Engineer: The target is CowN, a cyanobacterial protein that sustains nitrogen fixation: MSQQNINRYISFEGTDCEEKSCRIIDYIKQYIENPPHPSRWSNYFRDKLESSLALGQDELFVVCSQMNNVRSLFREYKNTEALNLLEQVEEDCC
The starting nanobody, numbered sequentially along its chain, is: QVQLVESGGGLVQAGGSLRLSCAASGSIERIRVIGWYRQAPGKQRELVAAITRKGRTAYADSVKGRFTLSRDNAKNTVYLQMNSLKPEDTAVYYCNVESENDYWGQGTQVTVSS

Predicted starting complex, target first:
């Protein structure tokens, strides 16, 4: 067995874009299903996630294409953990 | 607001190749994701391929291994190389960026004859 097999395994730990994007979408879904208060952003994303599925867009596509709106949603609900994750995705994956 | 214009479509026999271009009115270096979509008559528009600013690509299962996205930041253009074309690839092809509104350009027609 060559050292290259071990090195290829290590590369996944540097960029978890699919997993991070799924986590971002999970935060959005929580705000769609149980909004802490009424919000135009939670209503917007309810429709947007449905249309994105119809177009075949995956989680990373949605997060990258909707970055500013996702940021506005997370700022409105003051979710600092989600905001930090969002900035990692923008910097590393989009 | 960057505008995108599609070109490169045409008529080709099955098994043939075409390269579509998505030319931007400005720099594409800041555009987070660009997608190629297609719409055949009587069908819904579907995402076929996408590329992020960091170069990550994704493809619909129906085109994996046959279509390849690339971007040329110096030319502000994204290319869709379509190989091993099949009649079911016949559609109007569109490129688009993130948008809240559903503005779509004219697209470029790809017709694959059997």
């Amino acid at each position: 067995m060559s050292q290259q097999n071990i090195n290829r395994y290590i590369s996944f730990e540097g960029t978890d874009c699919e997993e991070k994007s799924c986590r971002i979408i999970d935060y959005i879904k929580q705000y769609i299903e149980n909004p802490p208060h009424p919000s135009r952003w939670s209503n917007y994303f309810r429709d947007k996630l449905e249309s994105s599925l119809a177009l075949g867009q995956d989680e990373l596509f949605v997060v990258c294409s909707q970055m500013n709106n996702v940021r506005s949603l997370f700022r409105e609900y003051k979710n600092t953990e989600a905001l930090n994750l969002l900035e990692q995705v923008e910097e590393d994956c989009c | 607001q960057v505008q995108l214009v599609e070109s490169g479509g045409g008529l080709v026999q099955a098994g043939g190749s075409l390269r579509l271009s998505c030319a931007a009115s400005g720099s594409i270096e800041r555009i987070r994701v660009i997608g190629w979509y297609r719409q055949a008559p009587g069908k819904q528009r579907e995402l076929v391929a996408a590329i992020t600013r960091k170069g990550r690509t994704a493809y619909a299962d129906s085109v994996k291994g046959r279509f390849t996205l690339s971007r040329d930041n110096a030319k502000n253009t994204v290319y869709l190389q379509m190989n091993s074309l099949k009649p079911e690839d016949t559609a109007v092809y569109y490129c688009n960026v993130e948008s809240e509104n559903d503005y779509w350009g004219q697209g470029t027609q790809v017709t694959v004859s059997s």
How does it sit?

Analyst: All structures and outcomes here are computed, and none is measured. The binder's CDR1 residues R32 and V33 lie against the target's helical stretch from F61 to N68. CDR2 meets the target's tail, E91 to C94, while framework residues Y37 and L47 rest on target L55 to Q57.

Engineer: Could G35->F, R56->M and S99->T cost the binder some grip?

Analyst: Yes, the predicted grip loosens sharply, and no reliable pose emerges. Binder G35 sits near target F61, where a ring may not fit, but the substitutions cannot be separated.

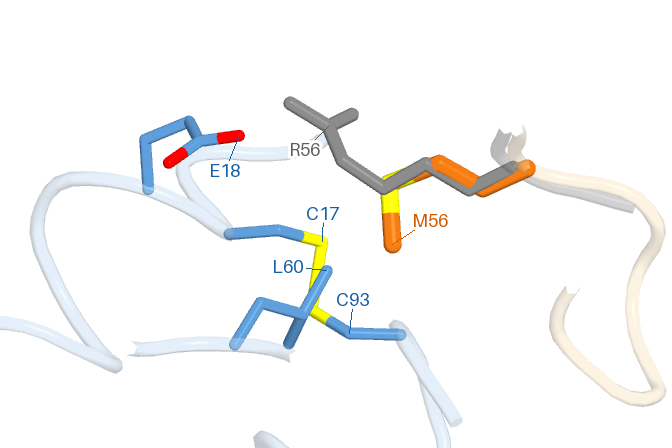
R56->M on the earlier pose near target C17 and L60, with old side chains gray, new ones orange and target residues blue. In every panel, a dashed line is a polar contact in that particular model; the text goes by what most predictions agree on, which may be fewer bonds.

Engineer: Do R53->M, K54->V and E98->M improve or worsen binding?

Analyst: They greatly worsen predicted binding. The pose moves, binder position 54 trades its hydrogen bond to the target's E91 backbone for one to C94, and binder R32 loses several contacts.

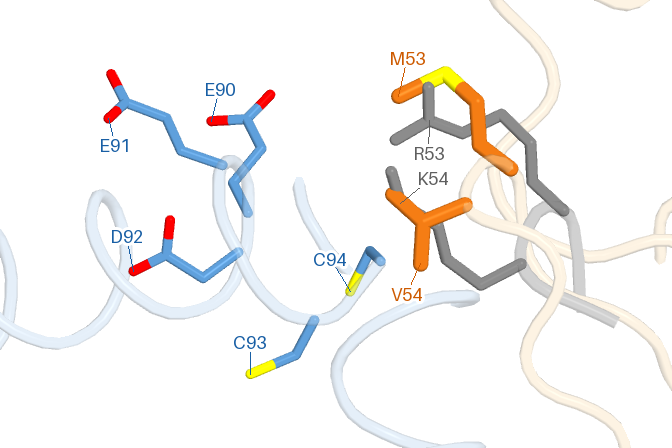
K54->V and R53->M beside target E90 to C94.

Engineer: Can A50->L, T52->I and E98->T be regarded as beneficial?

Analyst: No, they are predicted to be highly detrimental, leaving no dependable pose. Leucine may crowd target F61, and isoleucine lacks the hydroxyl that threonine can offer the target's C93 backbone.

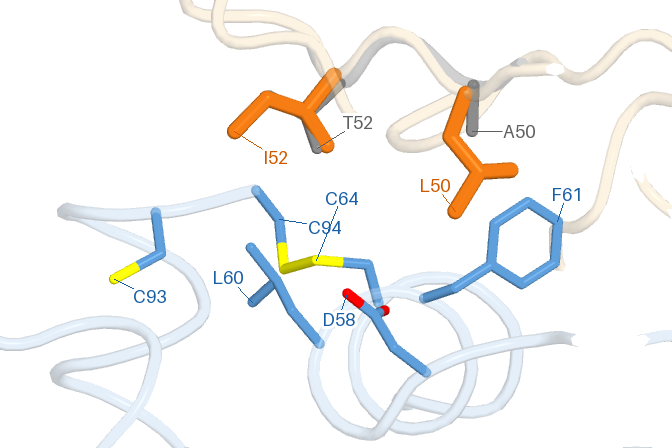
T52->I and A50->L on the earlier pose near target F61 and C93.

Engineer: Could A58->K alone weaken the grip?

Analyst: Yes, the modelled grip weakens greatly, with no trustworthy pose. The alanine only grazes target D58, and lysine would seem to suit an acid, so the contacts leave this unexplained.

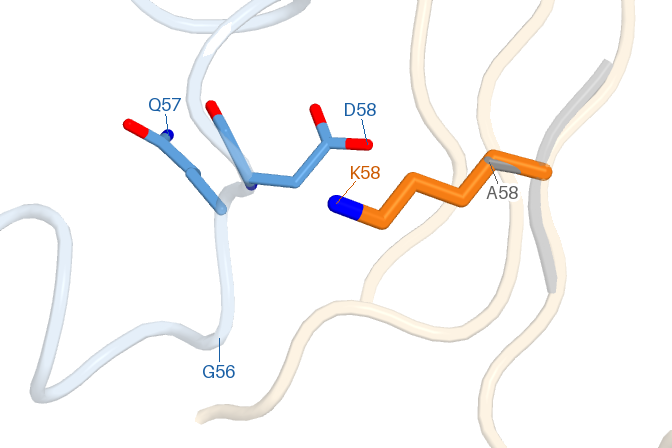
A58->K on the earlier pose near target G56 to D58.

Engineer: Does binding gain or suffer from R53->S, R56->S and E100->D?

Analyst: It suffers greatly, by prediction. Binder S53 gains a hydrogen bond to the target's C94 backbone, but S56 gives up packing against target C17 and L60, and the shorter D100 loses the bond to target N69.

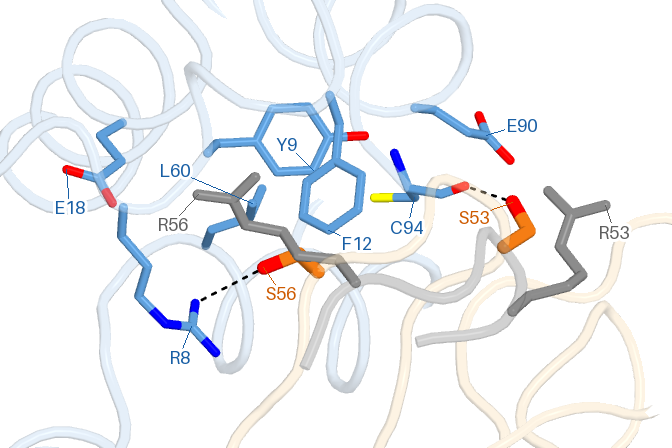
R56->S and R53->S near target Y9, L60 and C94.

Engineer: Does R56->I benefit engagement?

Analyst: Yes, a benefit is predicted, and this becomes the running best. In this CDR2 position, arginine lies against target C17 and L60, whereas isoleucine nestles against C17 and C93. Binder R53 also settles onto target C94. A compact, nonpolar branch probably suits these cysteines better than a long charged chain.

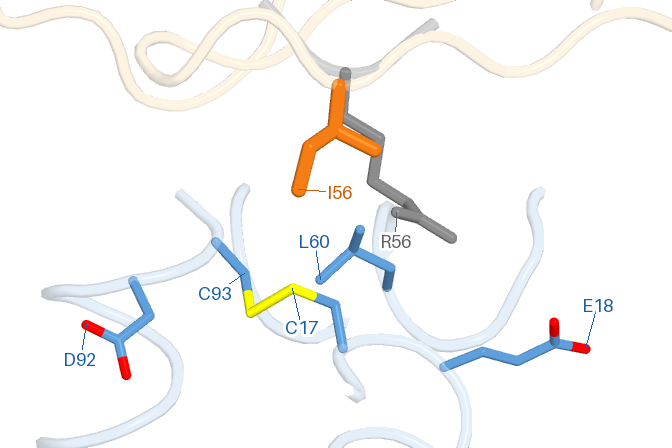
R56->I among target C17, L60 and C93.

Engineer: With I56 kept, could K54->G, A58->I and N101->D loosen the grip?

Analyst: Yes, severely, in the prediction, and no clear pose remains. Of the replaced binder residues, K54 does most, bonding to the target's E91 backbone and lying along D92 to C94, so its loss is a plausible cause.

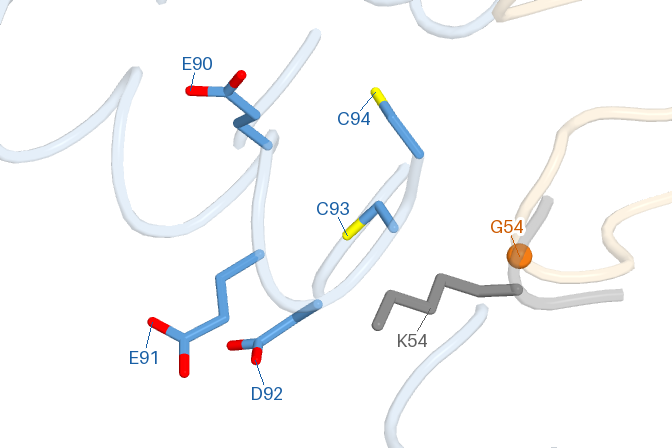
K54->G beside target E90 to C94.

Engineer: Does S99->A in CDR3 help or hurt?

Analyst: It badly hurts predicted binding. The pose shifts and binder R53 lets go of target C94. Neither serine nor alanine touches the target consistently, so any effect is presumably indirect.

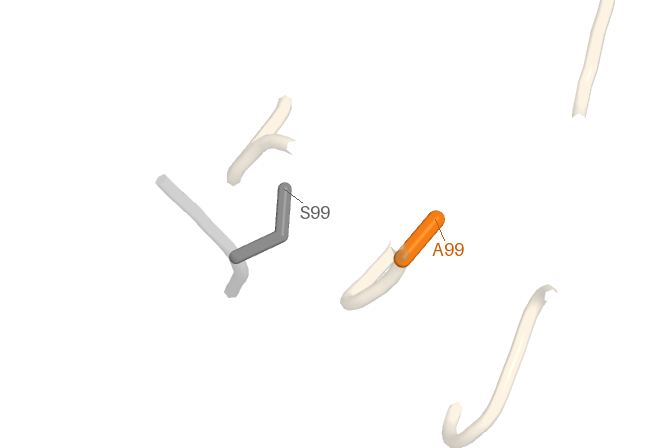
S99->A with the old binder laid onto the new pose and no target residue close enough to draw.

Engineer: Is K54->G beneficial by itself?

Analyst: No, it is computed to be very detrimental. Glycine keeps none of the lysine's contacts, the binder moves, and its T52 and R53 lose their hydrogen bonds to the target's tail. The lysine probably steadies the loop against that acidic stretch.

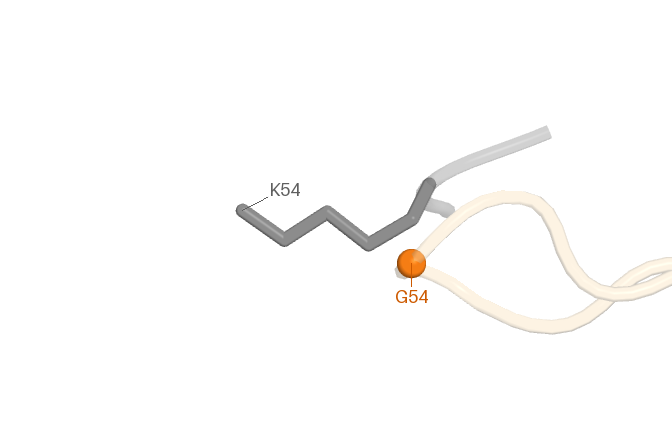
K54->G with the old binder laid onto the new pose and no target residue near enough to show.

Engineer: Might R32->F, T52->D and I56->S cost some grip?

Analyst: Yes, a large loss is predicted, without a credible pose. Phenylalanine cannot reproduce the arginine's polar links to target N68 and E90, aspartate brings negative charge toward an acidic tail, and serine removes nonpolar bulk. Any could contribute.

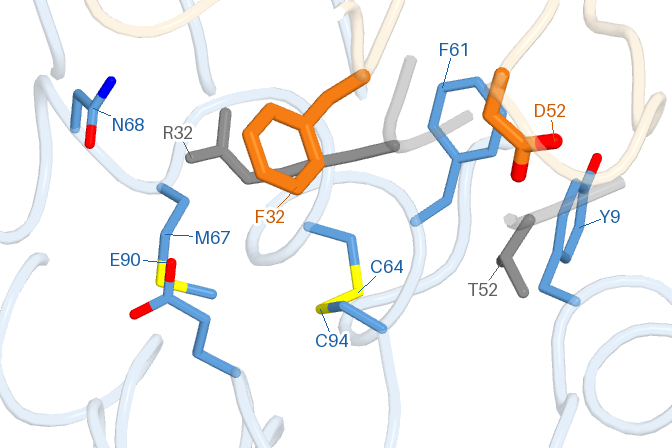
R32->F and T52->D near target C64, N68, E90 and C94.

Engineer: Do R32->E, V33->I and K54->N strengthen or weaken binding?

Analyst: They weaken it drastically in the prediction, which settles on no firm pose. Swapping two positive binder residues for an acid and an amide probably suits target E90 to D92 poorly. The effect of enlarging binder V33 cannot be isolated.

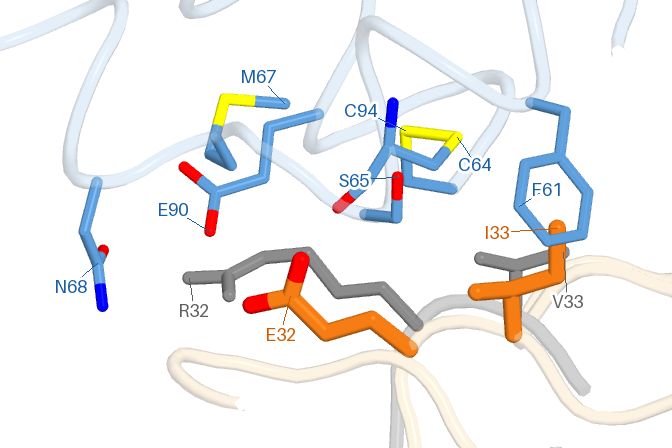
R32->E and V33->I on the earlier pose near target F61, C64 and E90.

Engineer: Are R53->S, K54->G and A58->K favorable together?

Analyst: No, they are predicted to be strongly unfavorable. In a shifted pose, binder K58 forms a salt bridge with target D58 and leans on F61, but the lysine contacts at binder position 54 are gone, and binder L47 leaves target Q57 and F61.

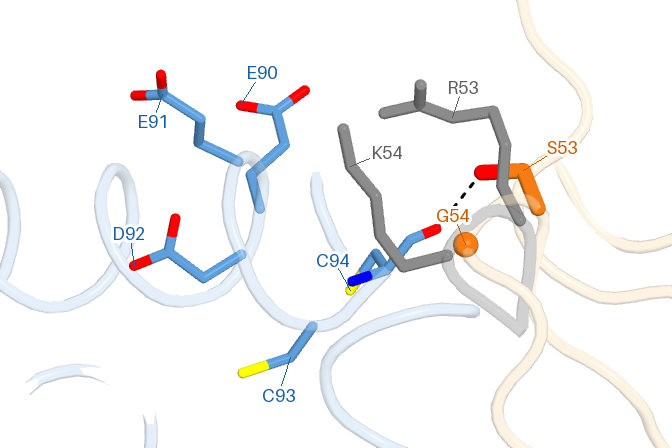
K54->G and R53->S beside target E90 to C94.

Engineer: Could R32->Y, R53->S and K54->G reduce the grip?

Analyst: Yes, the expected grip drops steeply. Binder positions 53 and 54 release the target's tail, and the displaced Y32 bonds to target N69 instead of reaching E90. Since K54->G is damaging alone, this says little about tyrosine.

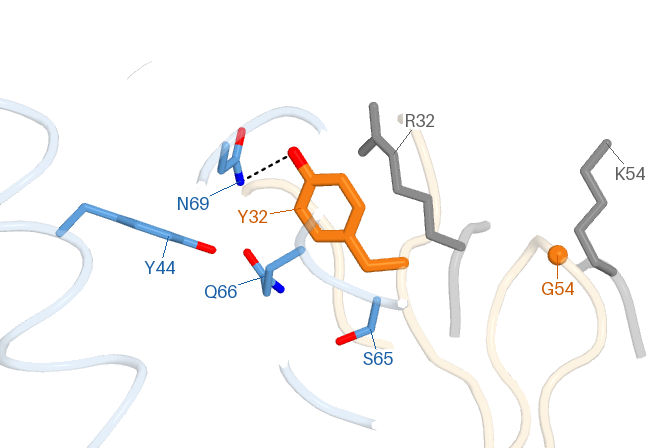
R32->Y and K54->G with the old binder laid onto the new pose, near target S65 and N69.

Engineer: Do R32->G, G35->W and I56->R improve or worsen binding?

Analyst: Predicted binding is far worse, with no convincing pose. This design strips away a side chain that spans target C64, M67 and E90, puts bulk near F61 and undoes the helpful isoleucine.

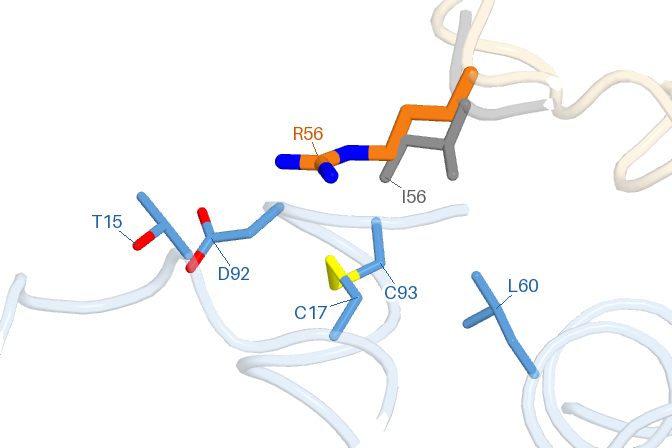
I56->R on the earlier pose near target C17, L60 and C93.

Engineer: Would V33->Q, G35->W and A58->H aid engagement?

Analyst: No, they are modelled as very harmful, and the pose is unresolved. Binder V33 covers target F61 and C64, where polar glutamine may fit poorly, and tryptophan could crowd the same area.

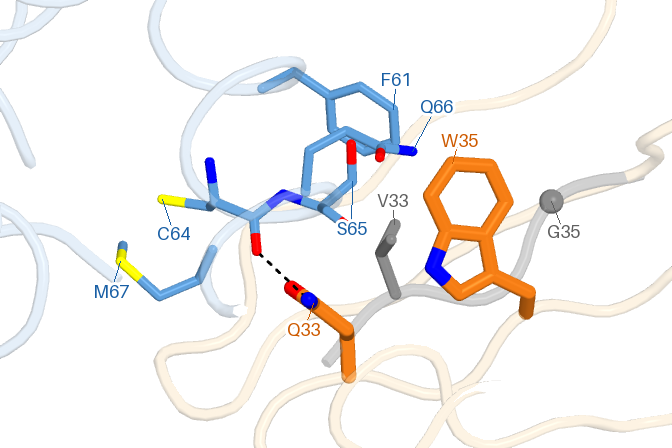
V33->Q and G35->W near target F61, C64 and S65.

Engineer: Could E98->Q cost the binder any grip?

Analyst: Yes, the predicted grip loosens. In the running best, this CDR3 glutamate forms a salt bridge with target K48 and a hydrogen bond with Q57. Glutamine merely brushes them, suggesting that the charge matters. Binder R53 also loses target C94.

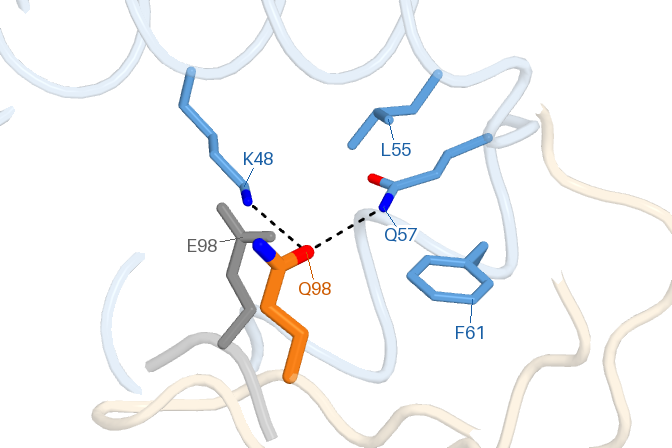
E98->Q near target K48 and Q57.

Engineer: Can you tell me whether E29->G, R32->Y and A58->K improve or worsen binding?

Analyst: They improve predicted binding, and this becomes the running best. The pose shifts. Binder Y32 lies against target C64, M67 and C94 and hydrogen-bonds to E90, without arginine's positive charge beside target R71. Binder R30 now supplies the salt bridge to E90, and K58 pairs with target D58 while resting on F61. Binder G29 makes no lasting contact. Since A58->K fares badly alone on the starting design, its value seems to depend on context, and no single substitution earns the credit.

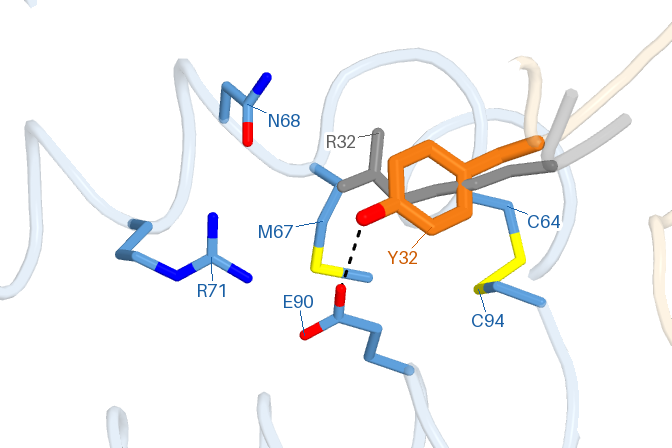
R32->Y among target M67, R71, E90 and C94.

Engineer: Building on that, can I51->V, K58->R and D102->E be considered beneficial?

Analyst: Yes, they are predicted to help, and the running best now carries them. Binder R58 bridges to both E18 and D58 of the target, probably thanks to its broad charged tip. The longer binder E102 reaches target K48, taking over the salt bridge from binder E98. Binder V51, like the isoleucine, hardly meets target F61. Their separate shares are unknown.

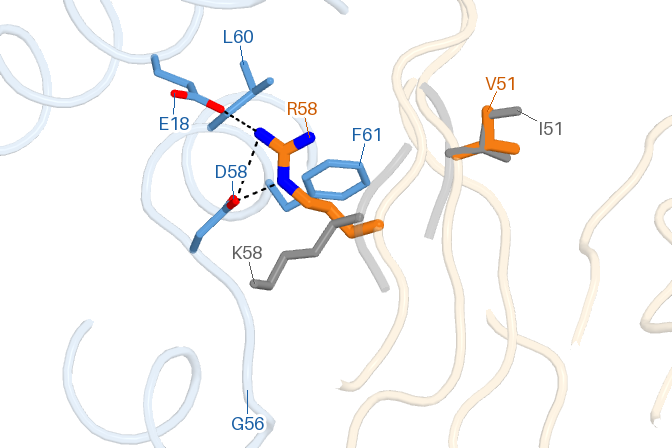
K58->R and I51->V near target E18, D58 and F61.

Engineer: Could T52->M, E98->Q and E102->S loosen the grip?

Analyst: Yes, the computed grip loosens greatly. Binder M52 adds contact with target L60 but loses the hydrogen bond to the C93 backbone. Binder Q98 still touches target S65, while S102 drops the K48 salt bridge. Extra nonpolar contact apparently cannot replace those polar links.

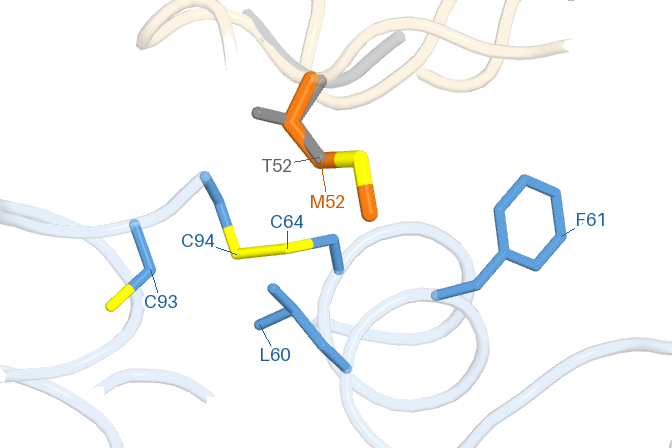
T52->M among target L60, F61 and C93.

Engineer: Which design is best overall?

Analyst: The one carrying E29->G, R32->Y, I51->V, R56->I, A58->R and D102->E. Its interface is confidently modelled, and it is predicted to bind far better than the start: QVQLVESGGGLVQAGGSLRLSCAASGSIGRIYVIGWYRQAPGKQRELVAAVTRKGITRYADSVKGRFTLSRDNAKNTVYLQMNSLKPEDTAVYYCNVESENEYWGQGTQVTVSS

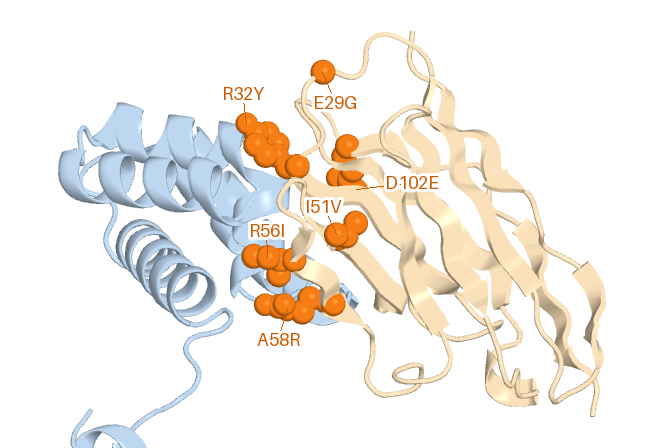
The final complex, with the target pale blue, the binder pale orange and side chains that differ from the start as orange spheres.

Engineer: What does this target want from a binder?

Analyst: The predictions favor a CDR2 that holds the target's tail through hydrogen bonds from T52, R53 and K54, with nonpolar I56 against target C17 and C93. Around target F61 they favor modest side chains, V33 and A50, while framework Y37 and L47 hold target L55. Binder Y32 suits target M67 and E90 when the CDR2 contacts are intact.

They also favor complementary charges: binder R30 at target E90, binder R58 between target E18 and D58, and a CDR3 acid at target K48. They disfavor removing binder K54 or changing S99 to alanine, each costly alone. Bulky residues at binder position 35 and replacements for T52 also look best avoided, though that evidence comes only from combined substitutions.